# Mutating a minibinder against a glucan-binding protein

The target is a glucan-binding protein from Eubacteriales bacteria, or possibly one domain of it.

Target sequence: MVYYRWEQINNAWFAFDADGYAKEGFLFDANYNGWFYVDINSGMKTGWQQINGKWYYFNPVSDGRRGVMLADAWIDGWYVDKNGIWNGKEKNN

Starting binder, 93 residues: DDLLKSKKGKFNRKALKERLEESGELGLKKEELQEYFQKVFRKVWKNTKSKSKELRRIFMKAISNLNGAKTLEEQKKIEEDFKKAIEEFKKKQ

Predicted complex (target, then binder):
């Protein structure tokens, strides 16, 4: 079970582990039961993001789950699968 | 100094803050632009009678180019190109 300490630095959110080091990349936080992506230069990502050539969607709404990756969901006519990946599937134009 | 670069680029809070103060403007501006592009896309998308792949391609191209941008000059060019493409799209509607 992994918990991060989230801190805001220069208006961006970063996740720190128990040893006090900032983590980057895909991070699962058990407190949110969800995935985040953190870029070490700009912090927690929100909205549509292209990571390693694949498209993902992270909740942009400040509703207590900002930054949590959506999976198995439709966003603006695009579908992200159970792994959060958009494979080009979209509703009718 | 070892605290700044400990464990092959791992950052404690102090080292991360110093890194962002030295080079964080590029990353913070990138995040700001991503939010802007996403807000404009959603607004135009909601107000478009014909939901077209052109609008989605304009948005995805902008985000993809921004992800690869390495300078503030490149970010500014991408912002300008996005705005122009959106205005041209709106004129066609």
């Amino acid at each position: 079970m992994v918990y991060y300490r989230w801190e805001q630095i220069n208006n961006a959110w970063f996740a720190f582990d128990a040893d006090g080091y900032a983590k980057e990349g895909f991070l699962f936080d058990a407190n949110y039961n969800g995935w985040f992506y953190v870029d070490i230069n700009s912090g927690m990502k929100t909205g549509w993001q292209q990571i390693n050539g694949k498209w993902y969607y992270f909740n942009p709404v400040s509703d207590g789950r900002r930054g949590v990756m959506l999976a198995d969901a439709w966003i603006d006519g695009w579908y992200v699968d159970k792994n959060g990946i958009w494979n080009g599937k979209e509703k009718n134009n | 100094d070892d605290l700044l670069k400990s464990k092959k680029g791992k950052f404690n809070r102090k080292a991360l803050k110093e890194r962002l103060e030295e080079s964080g403007e590029l990353g913070l501006k990138k995040e700001e632009l991503q939010e802007y592009f996403q807000k404009v896309f959603r607004k135009v998308w909601k107000n478009t009678k014909s939901k077209s792949k052109e609008l989605r391609r304009i948005f995805m191209k902008a985000i993809s180019n921004l992800n690869g941008a390495k300078t503030l000059e490149e970010q500014k060019k991408i912002e300008e190109d996005f705005k122009k493409a959106i205005e041209e799209f709106k004129k066609k509607q």

The site spans strands and loops, from target I9, F14 and F16, past K45 and Q49, to tryptophans W48, W55, W78 and W86, with acidic D76 and E90 nearby. Three binder helices and a loop cover it. All structures and binding effects here are computed, not measured.

Each mutant is compared with its parent, the best design so far, and its mutations carry forward only if it becomes the new parent.

## Q to N at position 38

Binder Q38 rests on target G47 and hydrogen-bonds to the W48 backbone. What does a shorter amide do?

Result: The calculation favors this mutant, which becomes the parent. N38 keeps both contacts and also packs against target W48, suggesting a snugger fit.

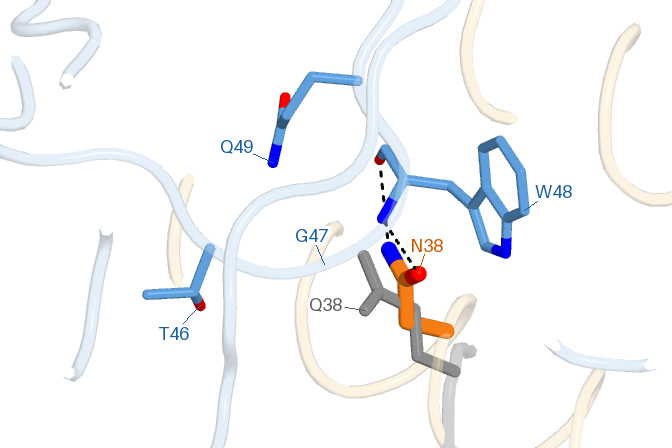
Q to N at position 38 beside target G47 and W48, with the old side chain gray, the new orange and target residues blue. These views use one predicted model apiece and draw its polar contacts as dashes; a bond that most other predictions lack is treated as absent in the text.

## L to A at position 4, F to V at position 59

Binder L4 has no steady target contact, while F59 lies against target W48. How do smaller side chains fare?

Result: The modelled interaction gets weaker. Neither new residue holds a target contact. Lost aromatic packing is the likelier cause, though the mutations are not separated.

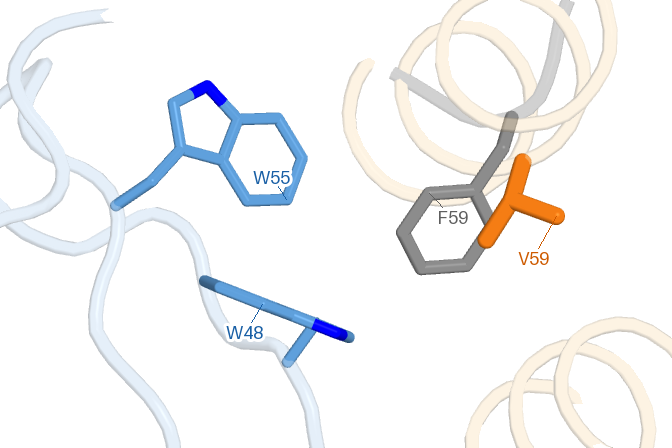
F to V at position 59, with target W48 and W55.

## N to K at position 67

Binder N67 hydrogen-bonds to the backbone of target Q50. Does lysine suit this spot?

Result: The mutant is predicted to bind worse. K67 keeps the bond, and elsewhere binder R42 stops packing against target D76. The contacts offer no clear explanation.

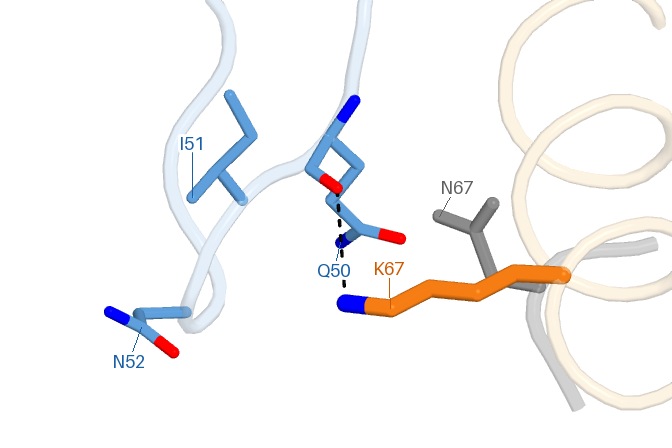
N to K at position 67, near target Q50.

## K to A at position 17

Binder K17 leans on target I9. What happens when it is trimmed?

Result: The score is about level, so the parent stays. A17 only grazes target I9 and N10, suggesting that the lysine's packing contributes little.

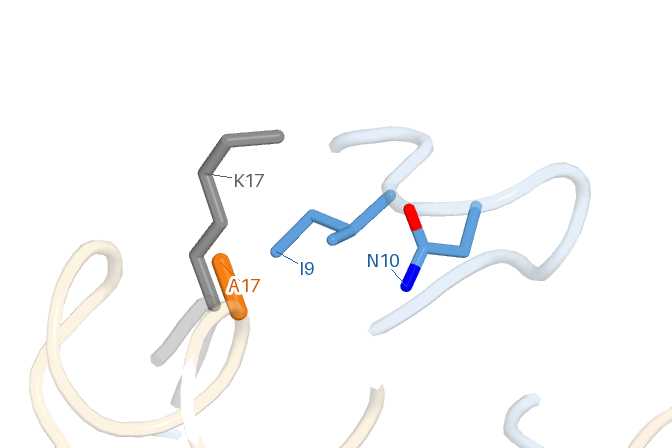
K to A at position 17, with target I9 and N10.

## R to A at position 56

Binder R56 lies against target W78 and W86 and forms a salt bridge with E90. How does a methyl group compare?

Result: The calculation disfavors it. A56 retains only target W78, so lost packing or the lost charge pair could be responsible.

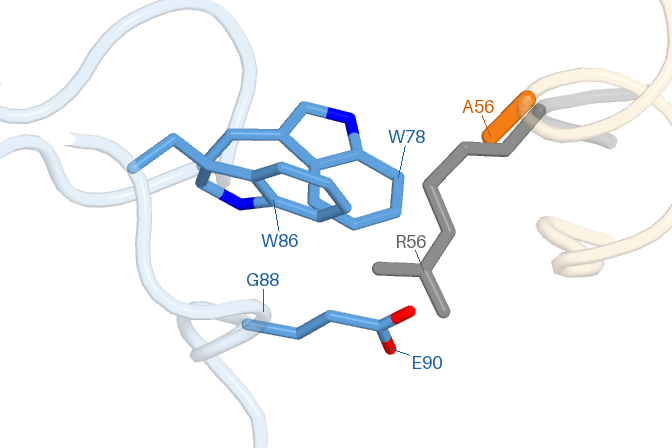
R to A at position 56, with target W78, W86 and E90.

## K to R at position 53

Binder K53 just brushes target E90. Does a different positive group matter?

Result: Predicted binding is essentially unchanged, and the parent stays. R53 only skims target E90 and N93, probably too lightly to count.

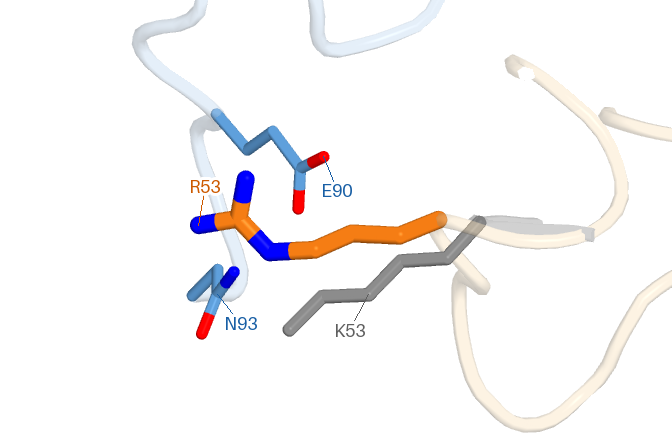
K to R at position 53, with target E90 and N93.

## L to Y at position 20, R to D at position 56

Binder L20 touches target I9, F14 and N41, while binder R56 meets target W78, W86 and E90. What do a ring and a reversed charge bring?

Result: The mutant is inferior by the score. The binder shifts, with Y20 leaving target I9 and hydrogen-bonding to the N10 backbone. Binder D56 pairs with target K91 but loses W86 and E90. Either mutation could carry the cost.

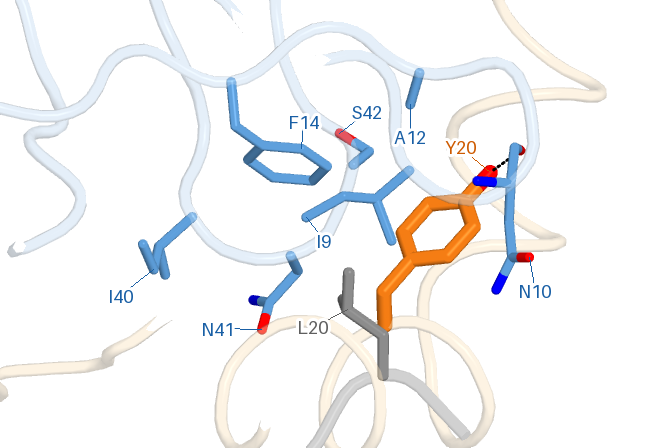
L to Y at position 20, with target I9, N10 and F14.

## R to W at position 56

Binder R56 combines packing on target W78 and W86 with a salt bridge to E90. What about a large, uncharged ring?

Result: The modelled interaction holds about steady, and the parent is retained. W56 contacts target W48, W78 and W86. Broad packing apparently makes up for the salt bridge, which alanine cannot do.

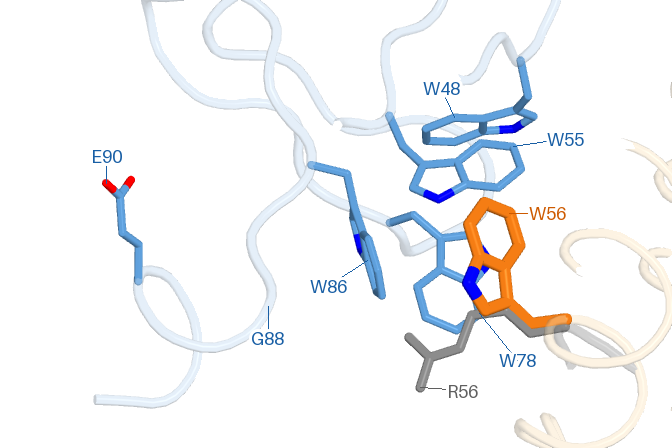
R to W at position 56, among target W48, W78 and W86.

## K to R at position 7, K to Q at position 30

Neither binder lysine touches the target consistently. Does replacing them matter?

Result: The mutant is predicted to bind better and becomes the parent. R7 still has no steady contact, but Q30 hydrogen-bonds to target K45, and in the shifted pose binder E31 bonds to target T46. Removing a positive charge near target K45 may help, although neither mutation is tested alone.

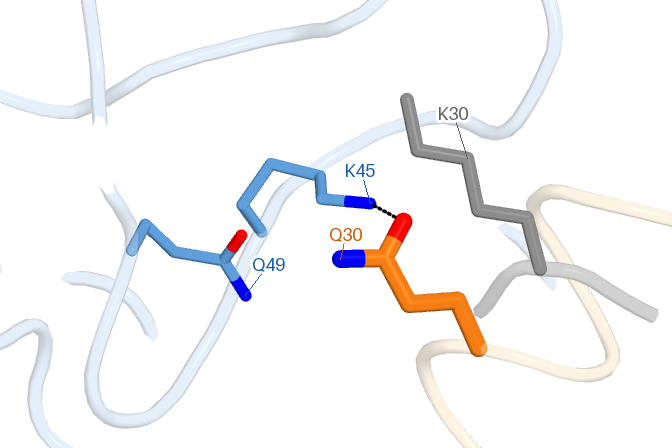
K to Q at position 30, with target K45 and Q49.

## L to S at position 20, E to L at position 31

Binder L20 now contacts target I9, N10 and F14. Binder E31 pairs with target K45 and hydrogen-bonds to T46 and Q49. What if the greasy position turns polar and the polar one greasy?

Result: The modelled interaction gets much weaker. S20 hydrogen-bonds to target N10, while L31 hardly reaches the target. Losing both hydrophobic packing and a polar network plausibly explains the drop.

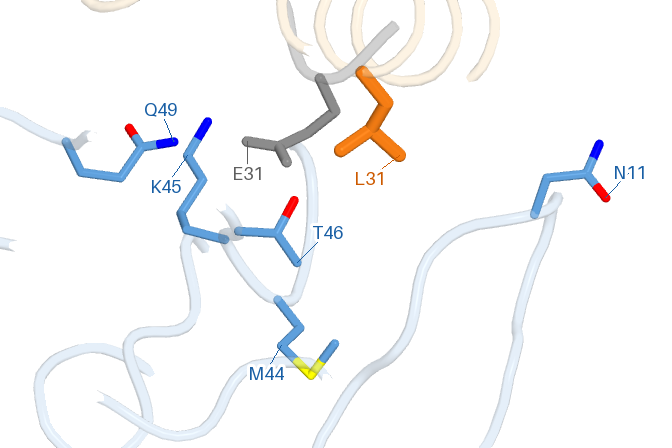
E to L at position 31, with target K45, T46 and Q49.

## R to Q at position 56, S to V at position 64

Binder R56 now engages target W78, E90 and the K91 and N93 backbones. Binder S64 sits against target W55. How do glutamine and valine compare?

Result: The pair is disfavored by the calculation. Q56 keeps target W78 and bonds to the D76 backbone, but loses the salt bridge. Since V64 still meets target W55, position 56 is the likelier cause.

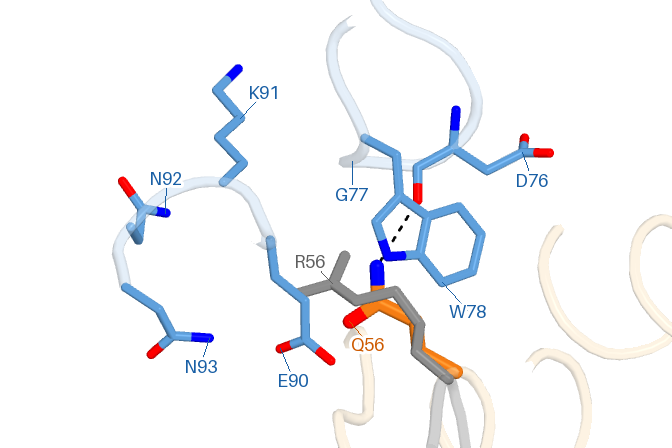
R to Q at position 56, with target D76, W78 and E90.

## E to W at position 35

Binder E35 makes only glancing contact with target R66. What does tryptophan do here?

Result: The mutant is predicted to bind far worse. W35 finds no steady partner, and binder Q30 loses its bond to target K45. Lost attraction to target R66 may contribute, but the contacts do not explain so large a drop.

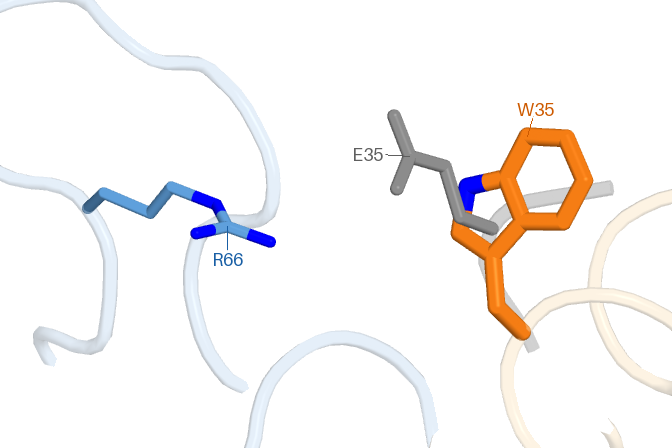
E to W at position 35, with target R66.

## R to E at position 56

Binder R56 rests on target W78 and pairs with E90. What does reversing its charge do on its own?

Result: The calculation strongly disfavors it. E56 sits near the equally negative target E90, the W78 packing disappears and the binder shifts. Repulsion probably compounds the lost packing.

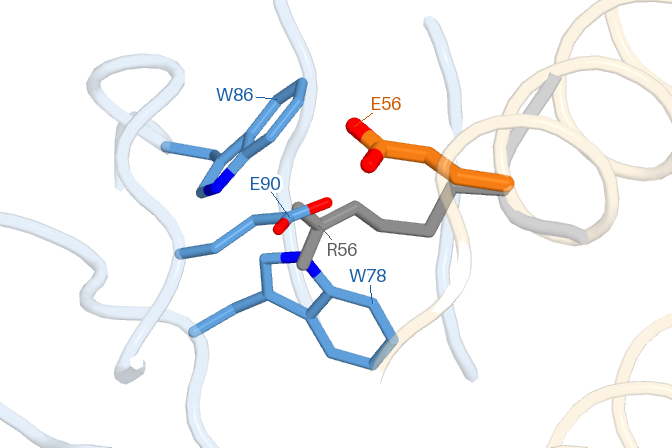
R to E at position 56 near target W78 and E90, with the old binder overlaid on the new pose.

## F to M at position 59

Binder F59 presses against target W48 and W78. How does a flexible hydrophobic chain fare?

Result: The modelled interaction weakens. M59 touches both tryptophans, while contacts around target K45 rearrange. A flat ring may fit this aromatic surface better, consistent with the earlier valine mutant.

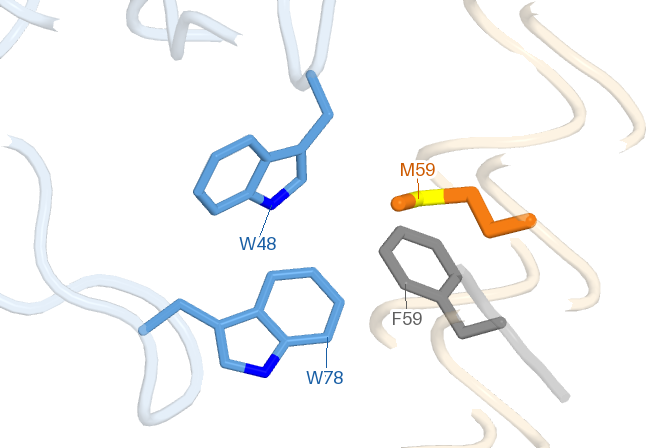
F to M at position 59, with target W48 and W78.

## R to Q at position 19, F to Y at position 41

Binder R19 touches target I40 and hydrogen-bonds to N41. Binder F41 lies on target D76 and W78. What follows from removing a charge and adding a hydroxyl?

Result: The mutant is far inferior by the score. In a shifted pose, Q19 keeps its bond but loses target I40, and Y41 packs against target W48 and D76 while hydrogen-bonding to W78. Burying a hydroxyl may be costly, but either mutation could be responsible.

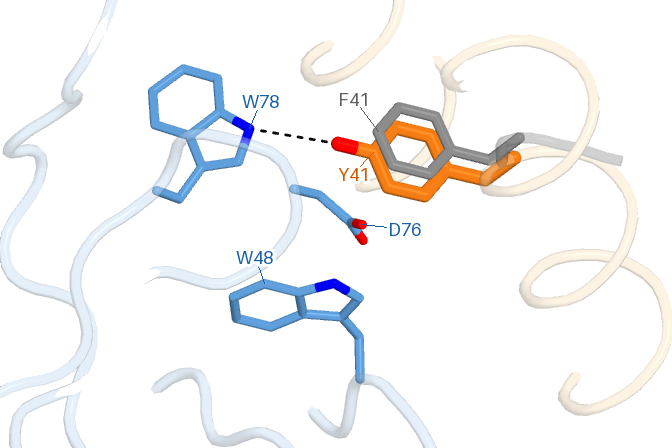
F to Y at position 41 near target W48, D76 and W78, with the old binder overlaid on the new pose.

## S to R at position 23, Q to D at position 30

Binder S23 brushes target N41, and binder Q30 hydrogen-bonds to target K45. What do two new charges do?

Result: Predicted binding gets worse. R23 has no lasting contact. D30 forms a salt bridge with target K45, but the binder moves and its E31 loses the bonds to target T46, possibly outweighing the gain.

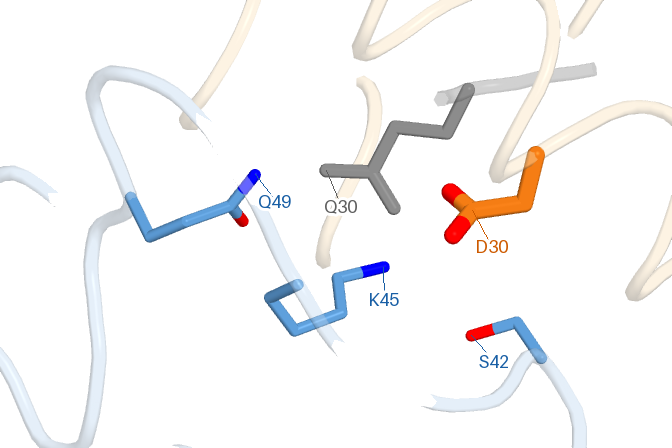
Q to D at position 30, with target S42, K45 and Q49.

## R to K at position 13, Q to L at position 34

Binder R13 pairs with target E7 and covers I9 and F16. Binder Q34 touches target G47 and bonds to the W48 backbone. Do lysine and leucine suit these spots?

Result: The modelled interaction becomes far weaker. The pose changes, with K13 keeping its salt bridge but losing target I9. L34, whose side chain cannot hydrogen-bond, merely grazes target K45 and Q49. Both losses may matter.

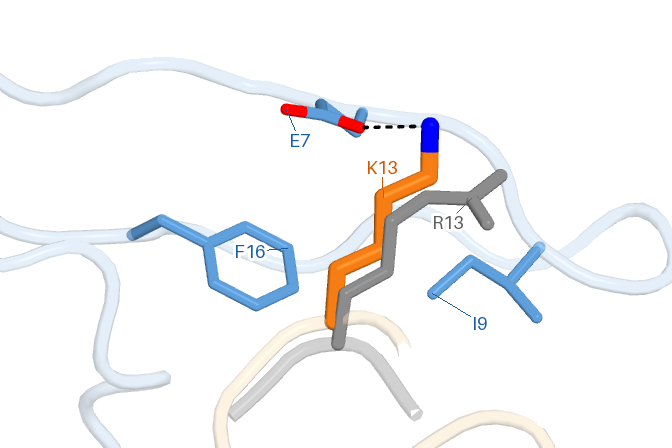
R to K at position 13, with target E7, I9 and F16.

## Q to E at position 34, W to Y at position 45

Binder Q34 meets target G47 and the W48 backbone, while binder W45 scarcely reaches target N93. What do an acid and a smaller ring bring?

Result: The mutant is far superior by the score and becomes the parent. In a shifted pose, E34 forms a salt bridge with target K45 and hydrogen-bonds to Q49. Binder Y45 packs against target D76, W78 and E90, hydrogen-bonding to the last, and binder N38 regains its bond to the target W48 backbone. Both new residues look complementary to their surroundings, so neither gets sole credit.

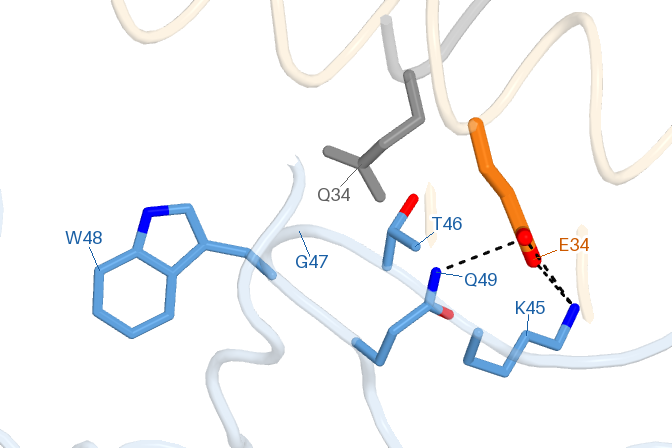
Q to E at position 34, with target K45, W48 and Q49.

## The final design

The last mutant is the best overall and is predicted to bind far better than the start, with a confidently modelled interface. It carries K to R at position 7, K to Q at 30, Q to E at 34, Q to N at 38 and W to Y at 45.

Final sequence: DDLLKSRKGKFNRKALKERLEESGELGLKQEELEEYFNKVFRKVYKNTKSKSKELRRIFMKAISNLNGAKTLEEQKKIEEDFKKAIEEFKKKQ

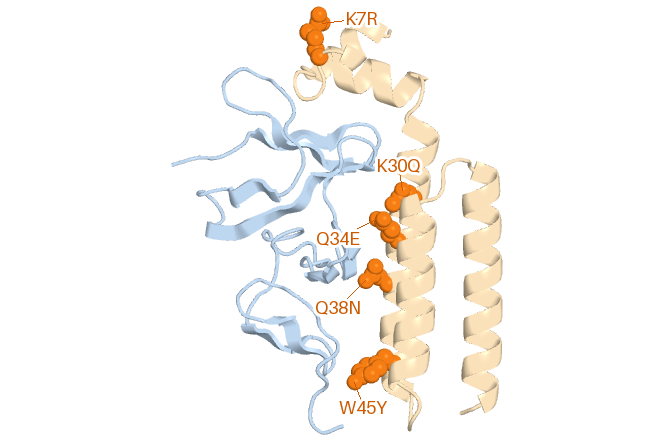
The final complex, with the target pale blue, the binder pale orange and side chains that differ from the start as orange spheres.

## What this target wants

Over target I9, F14 and F16, the predictions favor a design with leucines at binder positions 16 and 20, and arginine at 13 pairing with target E7. Along target K45 to Q49, they favor polar binder residues: asparagine at 38 and, on evidence from double mutants, glutamine at 30 and glutamate at 34.

Around the target's tryptophans, they favor large side chains: phenylalanine at binder positions 41 and 59, tyrosine at 45, and arginine at 56, where tryptophan does about as well in an earlier parent.

The predictions argue against small or acidic residues at binder position 56, methionine at 59, tryptophan at 35 and lysine at 67. Double mutants also caution against leucine at polar positions 31 and 34.